Scientist: The target is a response regulatory domain-containing protein from Pseudomonadota: MQIGVDSDRAVDNRRVFVVDNDEITCAALQFMLHDEIETHEINSLEAAYKKAVDWKPDVILLGLGIVKEKGIEVLAEIHAKIDGLKIILVADSASDPLAQECLKNGANTILAKPLTIEKARQKVDAQLGRAVKLSIPVVQV

The starting binder is an antibody Fv: VH: QVQLVQSGAEVKKPGASVKVSCKAFGYTFTDRSMHWVRQAPGQGLEWVGWIMPSIGETNYAQKFQGRVTMTRDTSISTAYMELSRLRSDDTAVYYCARFQVNKLDFDIWGQGTMVTVSS VL: DIQMTQSPSSVSASVGDRVTIACRASESLYTLLNWYQQRPGKAPQLLIYAADKLQSGVPSRFSGSGSGTDFTLTINSLQPEDFATYYCQQSGDLPRTFGGGTKLEIK

Computed backbone of the complex, before any changes:
Amino acid sequence: MQIGVDSDRAVDNRRVFVVDNDEITCAALQFMLHDEIETHEINSLEAAYKKAVDWKPDVILLGLGIVKEKGIEVLAEIHAKIDGLKIILVADSASDPLAQECLKNGANTILAKPLTIEKARQKVDAQLGRAVKLSIPVVQV
Amino acid sequence: QVQLVQSGAEVKKPGASVKVSCKAFGYTFTDRSMHWVRQAPGQGLEWVGWIMPSIGETNYAQKFQGRVTMTRDTSISTAYMELSRLRSDDTAVYYCARFQVNKLDFDIWGQGTMVTVSS
Amino acid sequence: DIQMTQSPSSVSASVGDRVTIACRASESLYTLLNWYQQRPGKAPQLLIYAADKLQSGVPSRFSGSGSGTDFTLTINSLQPEDFATYYCQQSGDLPRTFGGGTKLEIK
Repeated sequence: MQIGVDSDRAVDNRRVFVVDNDEITCAALQFMLHDEIETHEINSLEAAYKKAVDWKPDVILLGLGIVKEKGIEVLAEIHAKIDGLKIILVADSASDPLAQECLKNGANTILAKPLTIEKARQKVDAQLGRAVKLSIPVVQV
Repeated sequence: QVQLVQSGAEVKKPGASVKVSCKAFGYTFTDRSMHWVRQAPGQGLEWVGWIMPSIGETNYAQKFQGRVTMTRDTSISTAYMELSRLRSDDTAVYYCARFQVNKLDFDIWGQGTMVTVSS
Repeated sequence: DIQMTQSPSSVSASVGDRVTIACRASESLYTLLNWYQQRPGKAPQLLIYAADKLQSGVPSRFSGSGSGTDFTLTINSLQPEDFATYYCQQSGDLPRTFGGGTKLEIK
């Protein structure tokens, strides 16, 4: 029973948006993350801005398709509209030239496909400055 | 000295194409987006599109889709805008402008290239 | 597309006057609104970015204010060199769009 822990976590709970125009990717990432962190799937950046007014995210998982549609400047737009946000770019490959350009222009890191529960949680935890739970079990093998 | 220098004025007939160049000086050409904006005589400013010089990705205003092509040559720090199937209402001054990705503004503009389309 | 409505379309004023130019967006820009000055025959020049931030080298008599959909450029103590057309421009979405301009004439 973790009532005291849940109360502390509820006060300081971190929040994640998954913003991708691919609904399947959004649903997959929400499913991978929802057990550890409050996660909302949002299928457009415009909807994300509206929701952020009352429900400010700490991390956004941003589909590369949004950047292709809006241009690289969209990263600065997101930071101007949502304070203190970390941006994880979701891309088919970490070597994608646009994804690499995003790292120079306001994205914090890349989450490359194929998506796994382990990769998604590790990337989010790193951006939140949380201890990486999986690294300890690997070292003890 | 940061500066954008554009090619000279052009006179074209309807149906022709025009290609305007914009050479960048005094900064790393691939670090900033390059946008194109036009201004018809006595009128306001109209955005045409952008190119990311580092990777060549482009985005065009819907009005110009299918008629505009933006390219660049990073070896000579030069961006290009080509507009095809010209018509008289394409008569305008065409500006290239550096867009500051992190500040979201047009901080440096070329001197403009007058394109006149007349029969 | 985000529509930008700029008013007035022209204004005449004397040296030393205070002039105010308004710009309204069809959707919220937060603070992503810029102001440009364009002298006759010249390219536009950035004055104000992020609604209220003065570009380097721009005289302090220029100021910007506003957020959301309503923005204002103010010129205090108008000088002869301020004769120009002024444009607002939104950076909230693509395509980038501009106000229709305000032509400032010095009496």

Where do they meet?

Colleague: Mostly along the target's helices. I number each chain sequentially, marking heavy-chain residues H: and light-chain residues L:, while target residues have no prefix. The heavy-chain loops surround Glu73 and reach Pro97, Leu98 and Glu101. The light chain lies against Lys70, Glu77, Ala80 and Lys81. All structures and outcomes here are computed predictions, with no binding measured.

Scientist: L:Gly92 hydrogen-bonds to Lys81 through its backbone. Is L:G92S likely to gain or lose affinity?

Colleague: A large gain is predicted, making this the best design so far. Serine keeps the backbone bond and adds one from its hydroxyl, which probably holds Lys81 more securely.

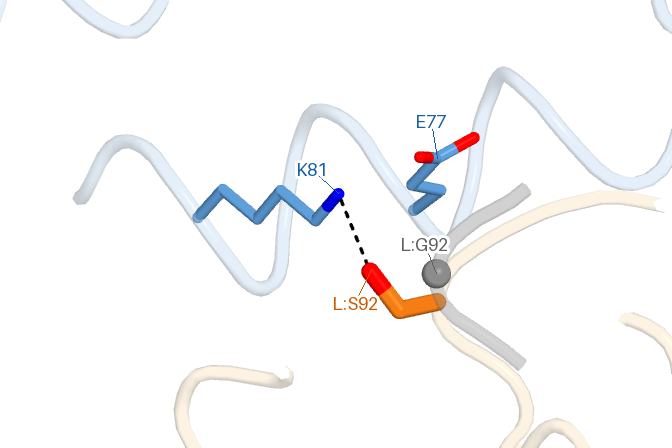
L:G92S beside Glu77 and Lys81, with the old residue gray, the new one orange and target residues blue. The close-ups each come from a single predicted structure, whose polar contacts are dashed; only those that persist from model to model count as bonds in the text.

Scientist: H:Ser54 hydrogen-bonds to Glu101. If we add H:S54D, do we lose affinity?

Colleague: Yes, predicted affinity falls, so serine stays. Aspartate loses the bond and only grazes Glu101, plausibly because the two negative charges repel.

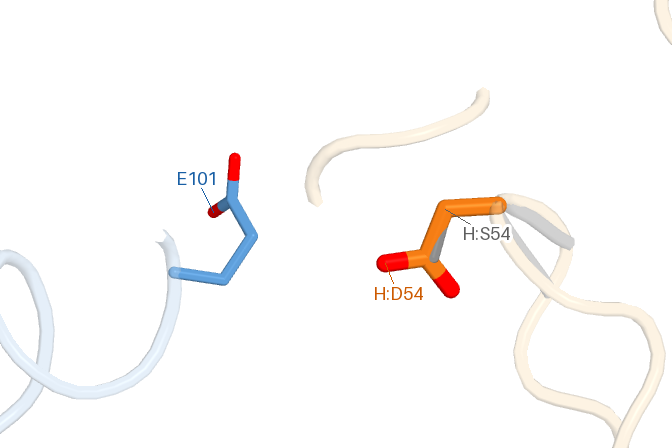
H:S54D near Glu101, with the old binder laid onto the new pose.

Scientist: L:Tyr30 rests against Lys81, and L:Ser92 bonds to it. Would L:Y30E with L:S92N strengthen the grip?

Colleague: No, the modelled grip is far weaker, and neither is kept. No reliable pose emerges. Losing the ring against the lysine's hydrocarbon stem may matter, but I cannot separate the mutations.

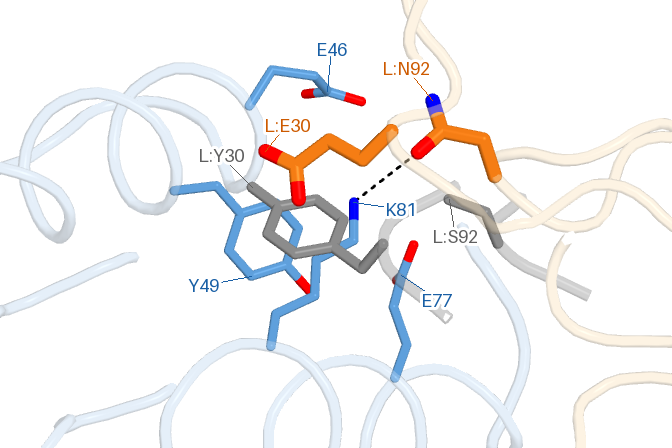
L:Y30E and L:S92N with Glu46, Tyr49, Glu77 and Lys81.

Scientist: L:Leu32 contacts Ala80 and Lys81, and L:Arg96 forms a salt bridge with Glu73. Good or bad for binding: L:L32K plus L:R96K?

Colleague: Very bad, by prediction, so both are dropped. The binder's placement becomes uncertain. Lysine at L:32 might repel Lys81, while at L:96 it keeps the charge but lacks arginine's reach and broad hydrogen-bonding head.

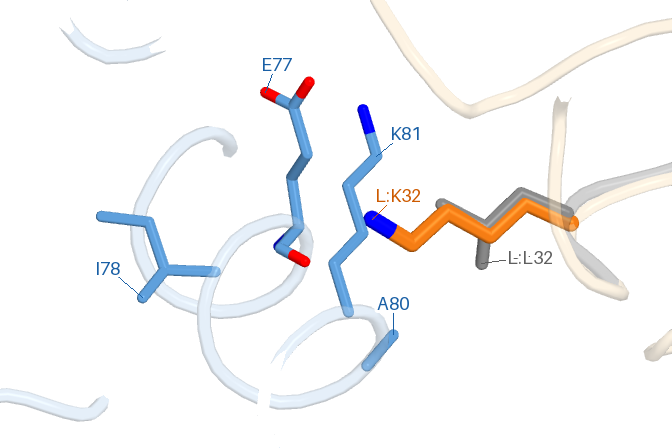
L:L32K, laid onto the earlier design's pose, among Glu77, Ile78, Ala80 and Lys81.

Scientist: H:Ile55 lies against Pro97, Leu98 and Glu101, and L:Leu94 brushes Lys70. A design with H:I55R and L:L94Y binds about as well as the best so far: true or false?

Colleague: False; it is predicted to bind worse and is set aside. The arginine only skims Leu98. The tyrosine bonds to Glu73, but H:Ser33 and H:His35 lose their bonds to it, and H:Trp50 leaves Gly71. The new bond probably cannot repay those losses.

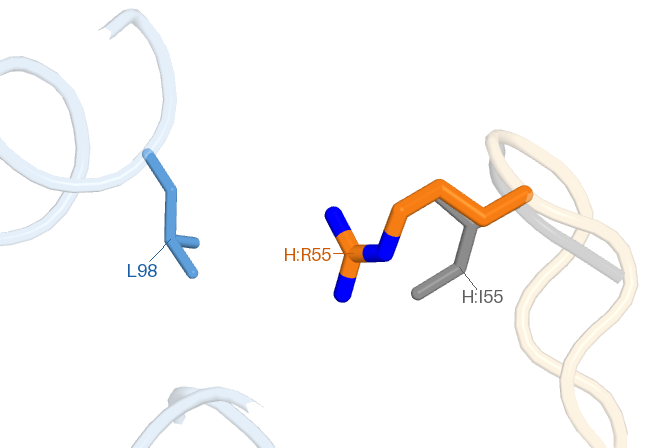
H:I55R near Leu98, with the old binder laid onto the new pose.

Scientist: H:Ser33 hydrogen-bonds to Glu73, and L:Leu32 sits against Ala80 and Lys81. Is H:S33N with L:L32V likely to gain or lose affinity?

Colleague: It is expected to gain, and becomes the best design so far. Asparagine both bonds to and presses against Glu73, which H:Trp50 now touches too. The valine scarcely reaches Ala80, and H:Asn59 and H:Val101 lose contacts. A snugger fit around Glu73 may outweigh that, though neither mutation is isolated.

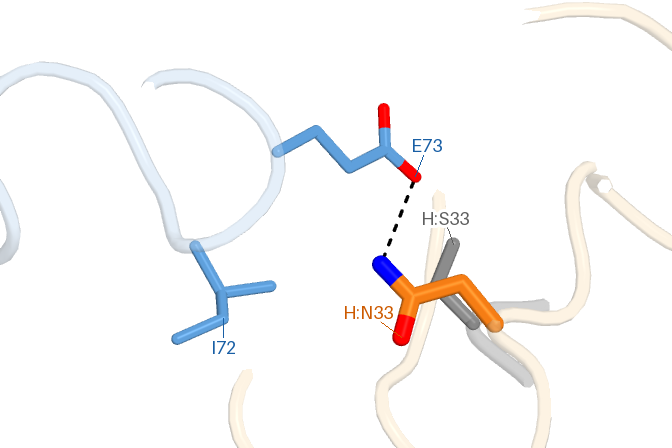
H:S33N beside Ile72 and Glu73.

Scientist: H:Trp50 covers Gly71, Ile72 and Glu73, while H:Val101 just reaches Ala76 and Asn105. If we make H:W50I and H:V101L, do we lose affinity?

Colleague: No, predicted affinity holds, though the pair is not adopted. Of the ring's contacts, isoleucine retains only Glu73, while leucine settles against Glu73, Ala76 and Asn105. L:Asp93 also gains a salt bridge with Lys70. Gains and losses may cancel.

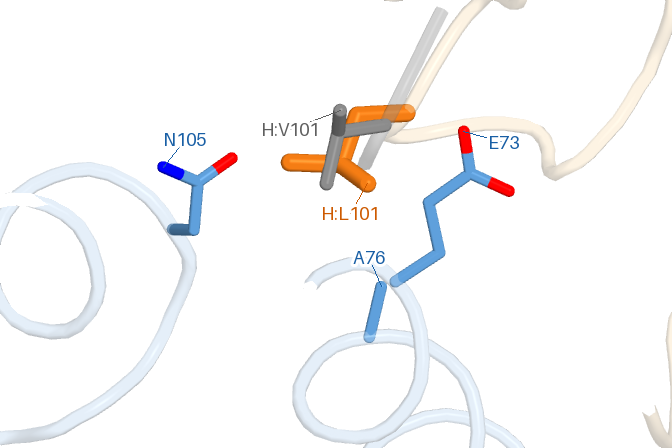
H:V101L with Glu73, Ala76 and Asn105.

Scientist: H:Arg32 has no lasting contact with the target. Would H:R32N strengthen the grip?

Colleague: No, modelled binding stays roughly where it was, and the best design so far is unchanged. Some packing shifts elsewhere, but asparagine does not engage the target either, which probably explains the indifference.

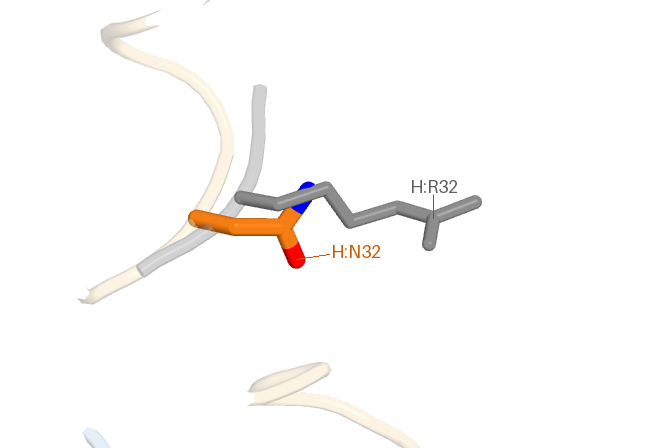
H:R32N, with no target residue close enough to draw.

Scientist: H:Leu104 leans on Ala76 and Glu77, and L:Arg96 now forms salt bridges with Glu73 and Glu77. Good or bad: H:L104P with L:R96K?

Colleague: Bad, with a large predicted loss, so neither stays. There is no trustworthy pose to inspect. Proline could remove packing or bend the loop, and lysine may span the glutamates poorly. Both designs containing L:R96K fare badly, but each carries another mutation.

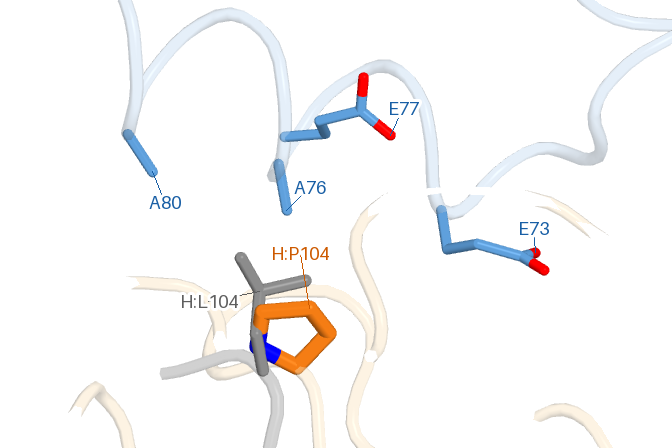
H:L104P with Glu73, Ala76, Glu77 and Ala80.

Scientist: H:Asn33 bonds to Glu73, and H:Ile55 meets Pro97, Leu98 and Glu101. H:N33M with H:I55W leaves binding about equal: true or false?

Colleague: False; computed binding is far worse, and both are discarded. The pose is unresolved, so I can only infer that methionine forfeits the hydrogen bond, that tryptophan is too bulky, or both.

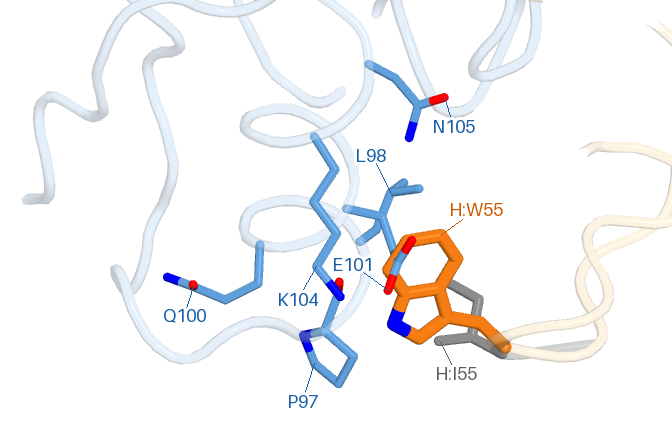
H:I55W, laid onto the earlier design's pose, with Pro97, Leu98, Gln100, Glu101, Lys104 and Asn105.

Scientist: H:Ser54 bonds to Glu101, and L:Ser92 to Lys81. Is H:S54N plus L:S92Q likely to gain or lose affinity?

Colleague: It is predicted to lose a great deal, so the serines remain. The binder cannot be placed with confidence. Amides can hydrogen-bond too, but these longer side chains may not fit where a hydroxyl does.

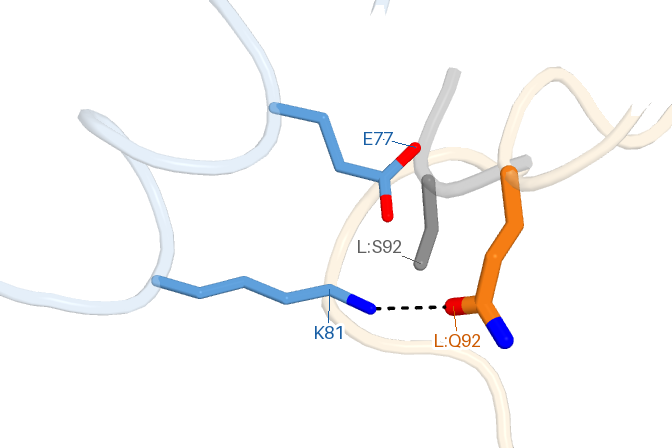
L:S92Q beside Glu77 and Lys81.

Scientist: L:Asp93 sits close to Glu77, another negative charge. If we make L:D93S, do we lose affinity?

Colleague: No, computed affinity is about the same, and aspartate stays. Serine removes the like-charge pairing and lightly touches Glu77, suggesting that the repulsion costs little.

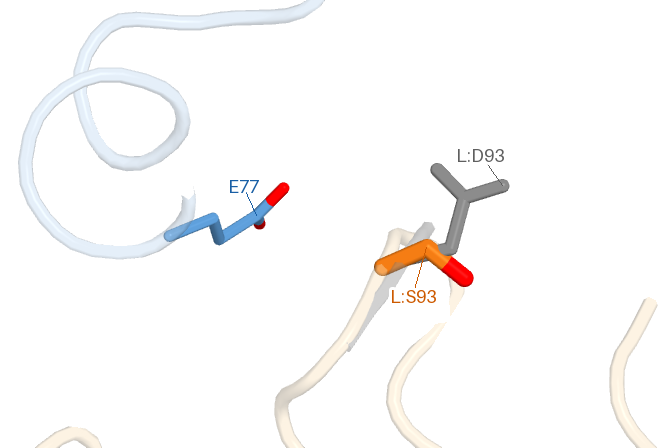
L:D93S beside Glu77.

Scientist: H:Asn33 nestles against Glu73 and bonds to it. Would H:N33H strengthen the grip?

Colleague: No, it weakens the predicted grip, so asparagine is retained. Histidine preserves those interactions and even adds a bond to Asn105, so the contacts do not explain the loss.

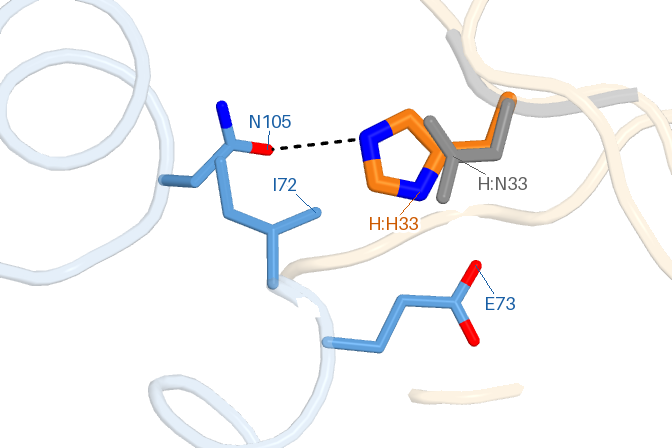
H:N33H with Ile72, Glu73 and Asn105.

Scientist: L:Ser92 holds Lys81, and L:Asp93 neighbors Glu77. Good or bad: L:S92N with L:D93K?

Colleague: Very bad in the prediction, and neither is carried forward. Lysine might seem suited to Glu77, but no dependable pose shows them pairing. It could repel Lys81, or replacing the serine could be the problem.

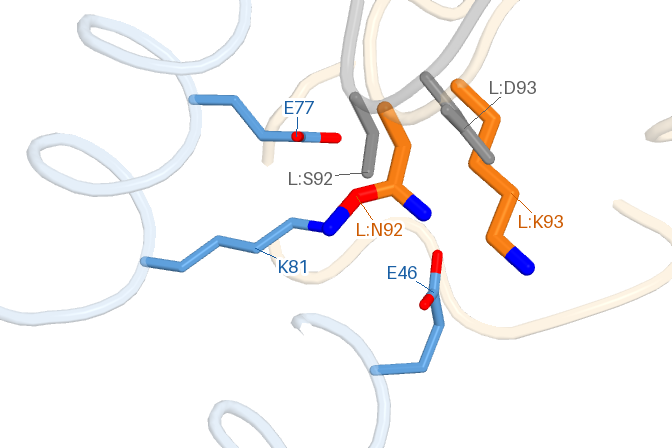
L:S92N and L:D93K with Glu46, Glu77 and Lys81.

Scientist: H:Phe99 lies against Glu73, and L:Ser92 bonds to Lys81. H:F99R with L:S92Y roughly matches the best design so far: true or false?

Colleague: False; it is expected to bind far worse and is dropped. Its contacts are too uncertain to read. Arginine may disturb the packing around Glu73 despite its complementary charge, and tyrosine may crowd Lys81.

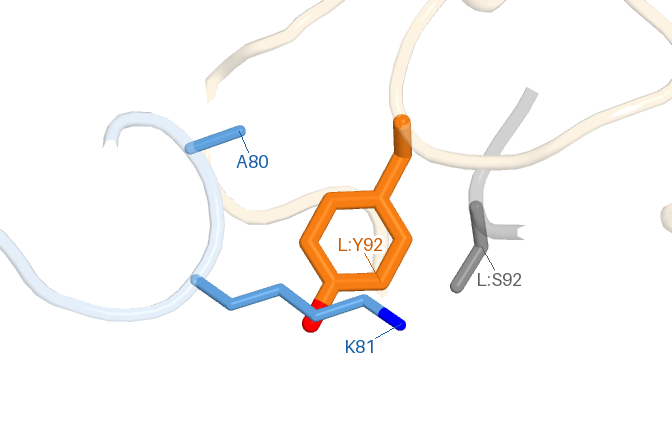
L:S92Y beside Ala80 and Lys81.

Scientist: Neither H:Arg32 nor H:Asn102 touches the target consistently. Is H:R32N with H:N102P likely to gain or lose affinity?

Colleague: A gain is predicted, and both are kept. H:Asn32 still makes no stable contact, while proline grazes Ala76 and H:Val101 settles against it. Since H:R32N alone changes little, the proline is the likelier cause, perhaps by steadying the loop, though the two could cooperate.

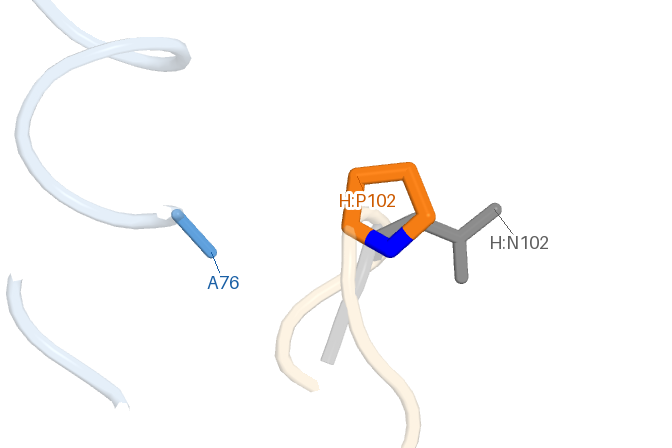
H:N102P beside Ala76.

Scientist: Which design is best overall?

Colleague: The one carrying L:G92S, L:L32V, H:S33N, H:R32N and H:N102P. It is predicted to bind far better than the start, with a confidently modelled interface. Its sequence is: VH: QVQLVQSGAEVKKPGASVKVSCKAFGYTFTDNNMHWVRQAPGQGLEWVGWIMPSIGETNYAQKFQGRVTMTRDTSISTAYMELSRLRSDDTAVYYCARFQVPKLDFDIWGQGTMVTVSS VL: DIQMTQSPSSVSASVGDRVTIACRASESLYTVLNWYQQRPGKAPQLLIYAADKLQSGVPSRFSGSGSGTDFTLTINSLQPEDFATYYCQQSSDLPRTFGGGTKLEIK

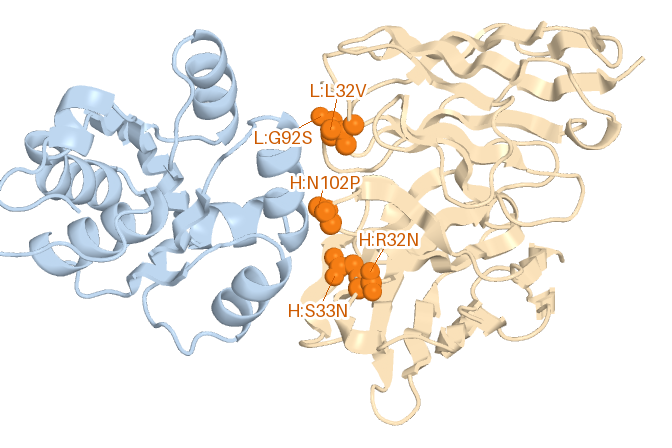
The final complex, with the target pale blue, the binder pale orange and side chains that differ from the start as orange spheres.

Scientist: What does this target want from a binder?

Colleague: The predictions favor enclosing Glu73 with hydrogen bonds from H:Asn33 and H:His35, aromatic packing from H:Trp50 and H:Phe99, and the positive charge of L:Arg96, which also reaches Glu77. They favor small hydroxyl side chains at H:54 for Glu101 and at L:92 for Lys81, with L:Tyr30 alongside that lysine. Nonpolar H:Met52, H:Ile55, H:Val101 and H:Leu104 cover the helices, and proline suits H:102.

They argue against an acid facing Glu101 and histidine at H:33. Larger residues at L:92, lysine at L:96 and charges in place of packing residues also look risky, although that evidence comes only from paired mutations.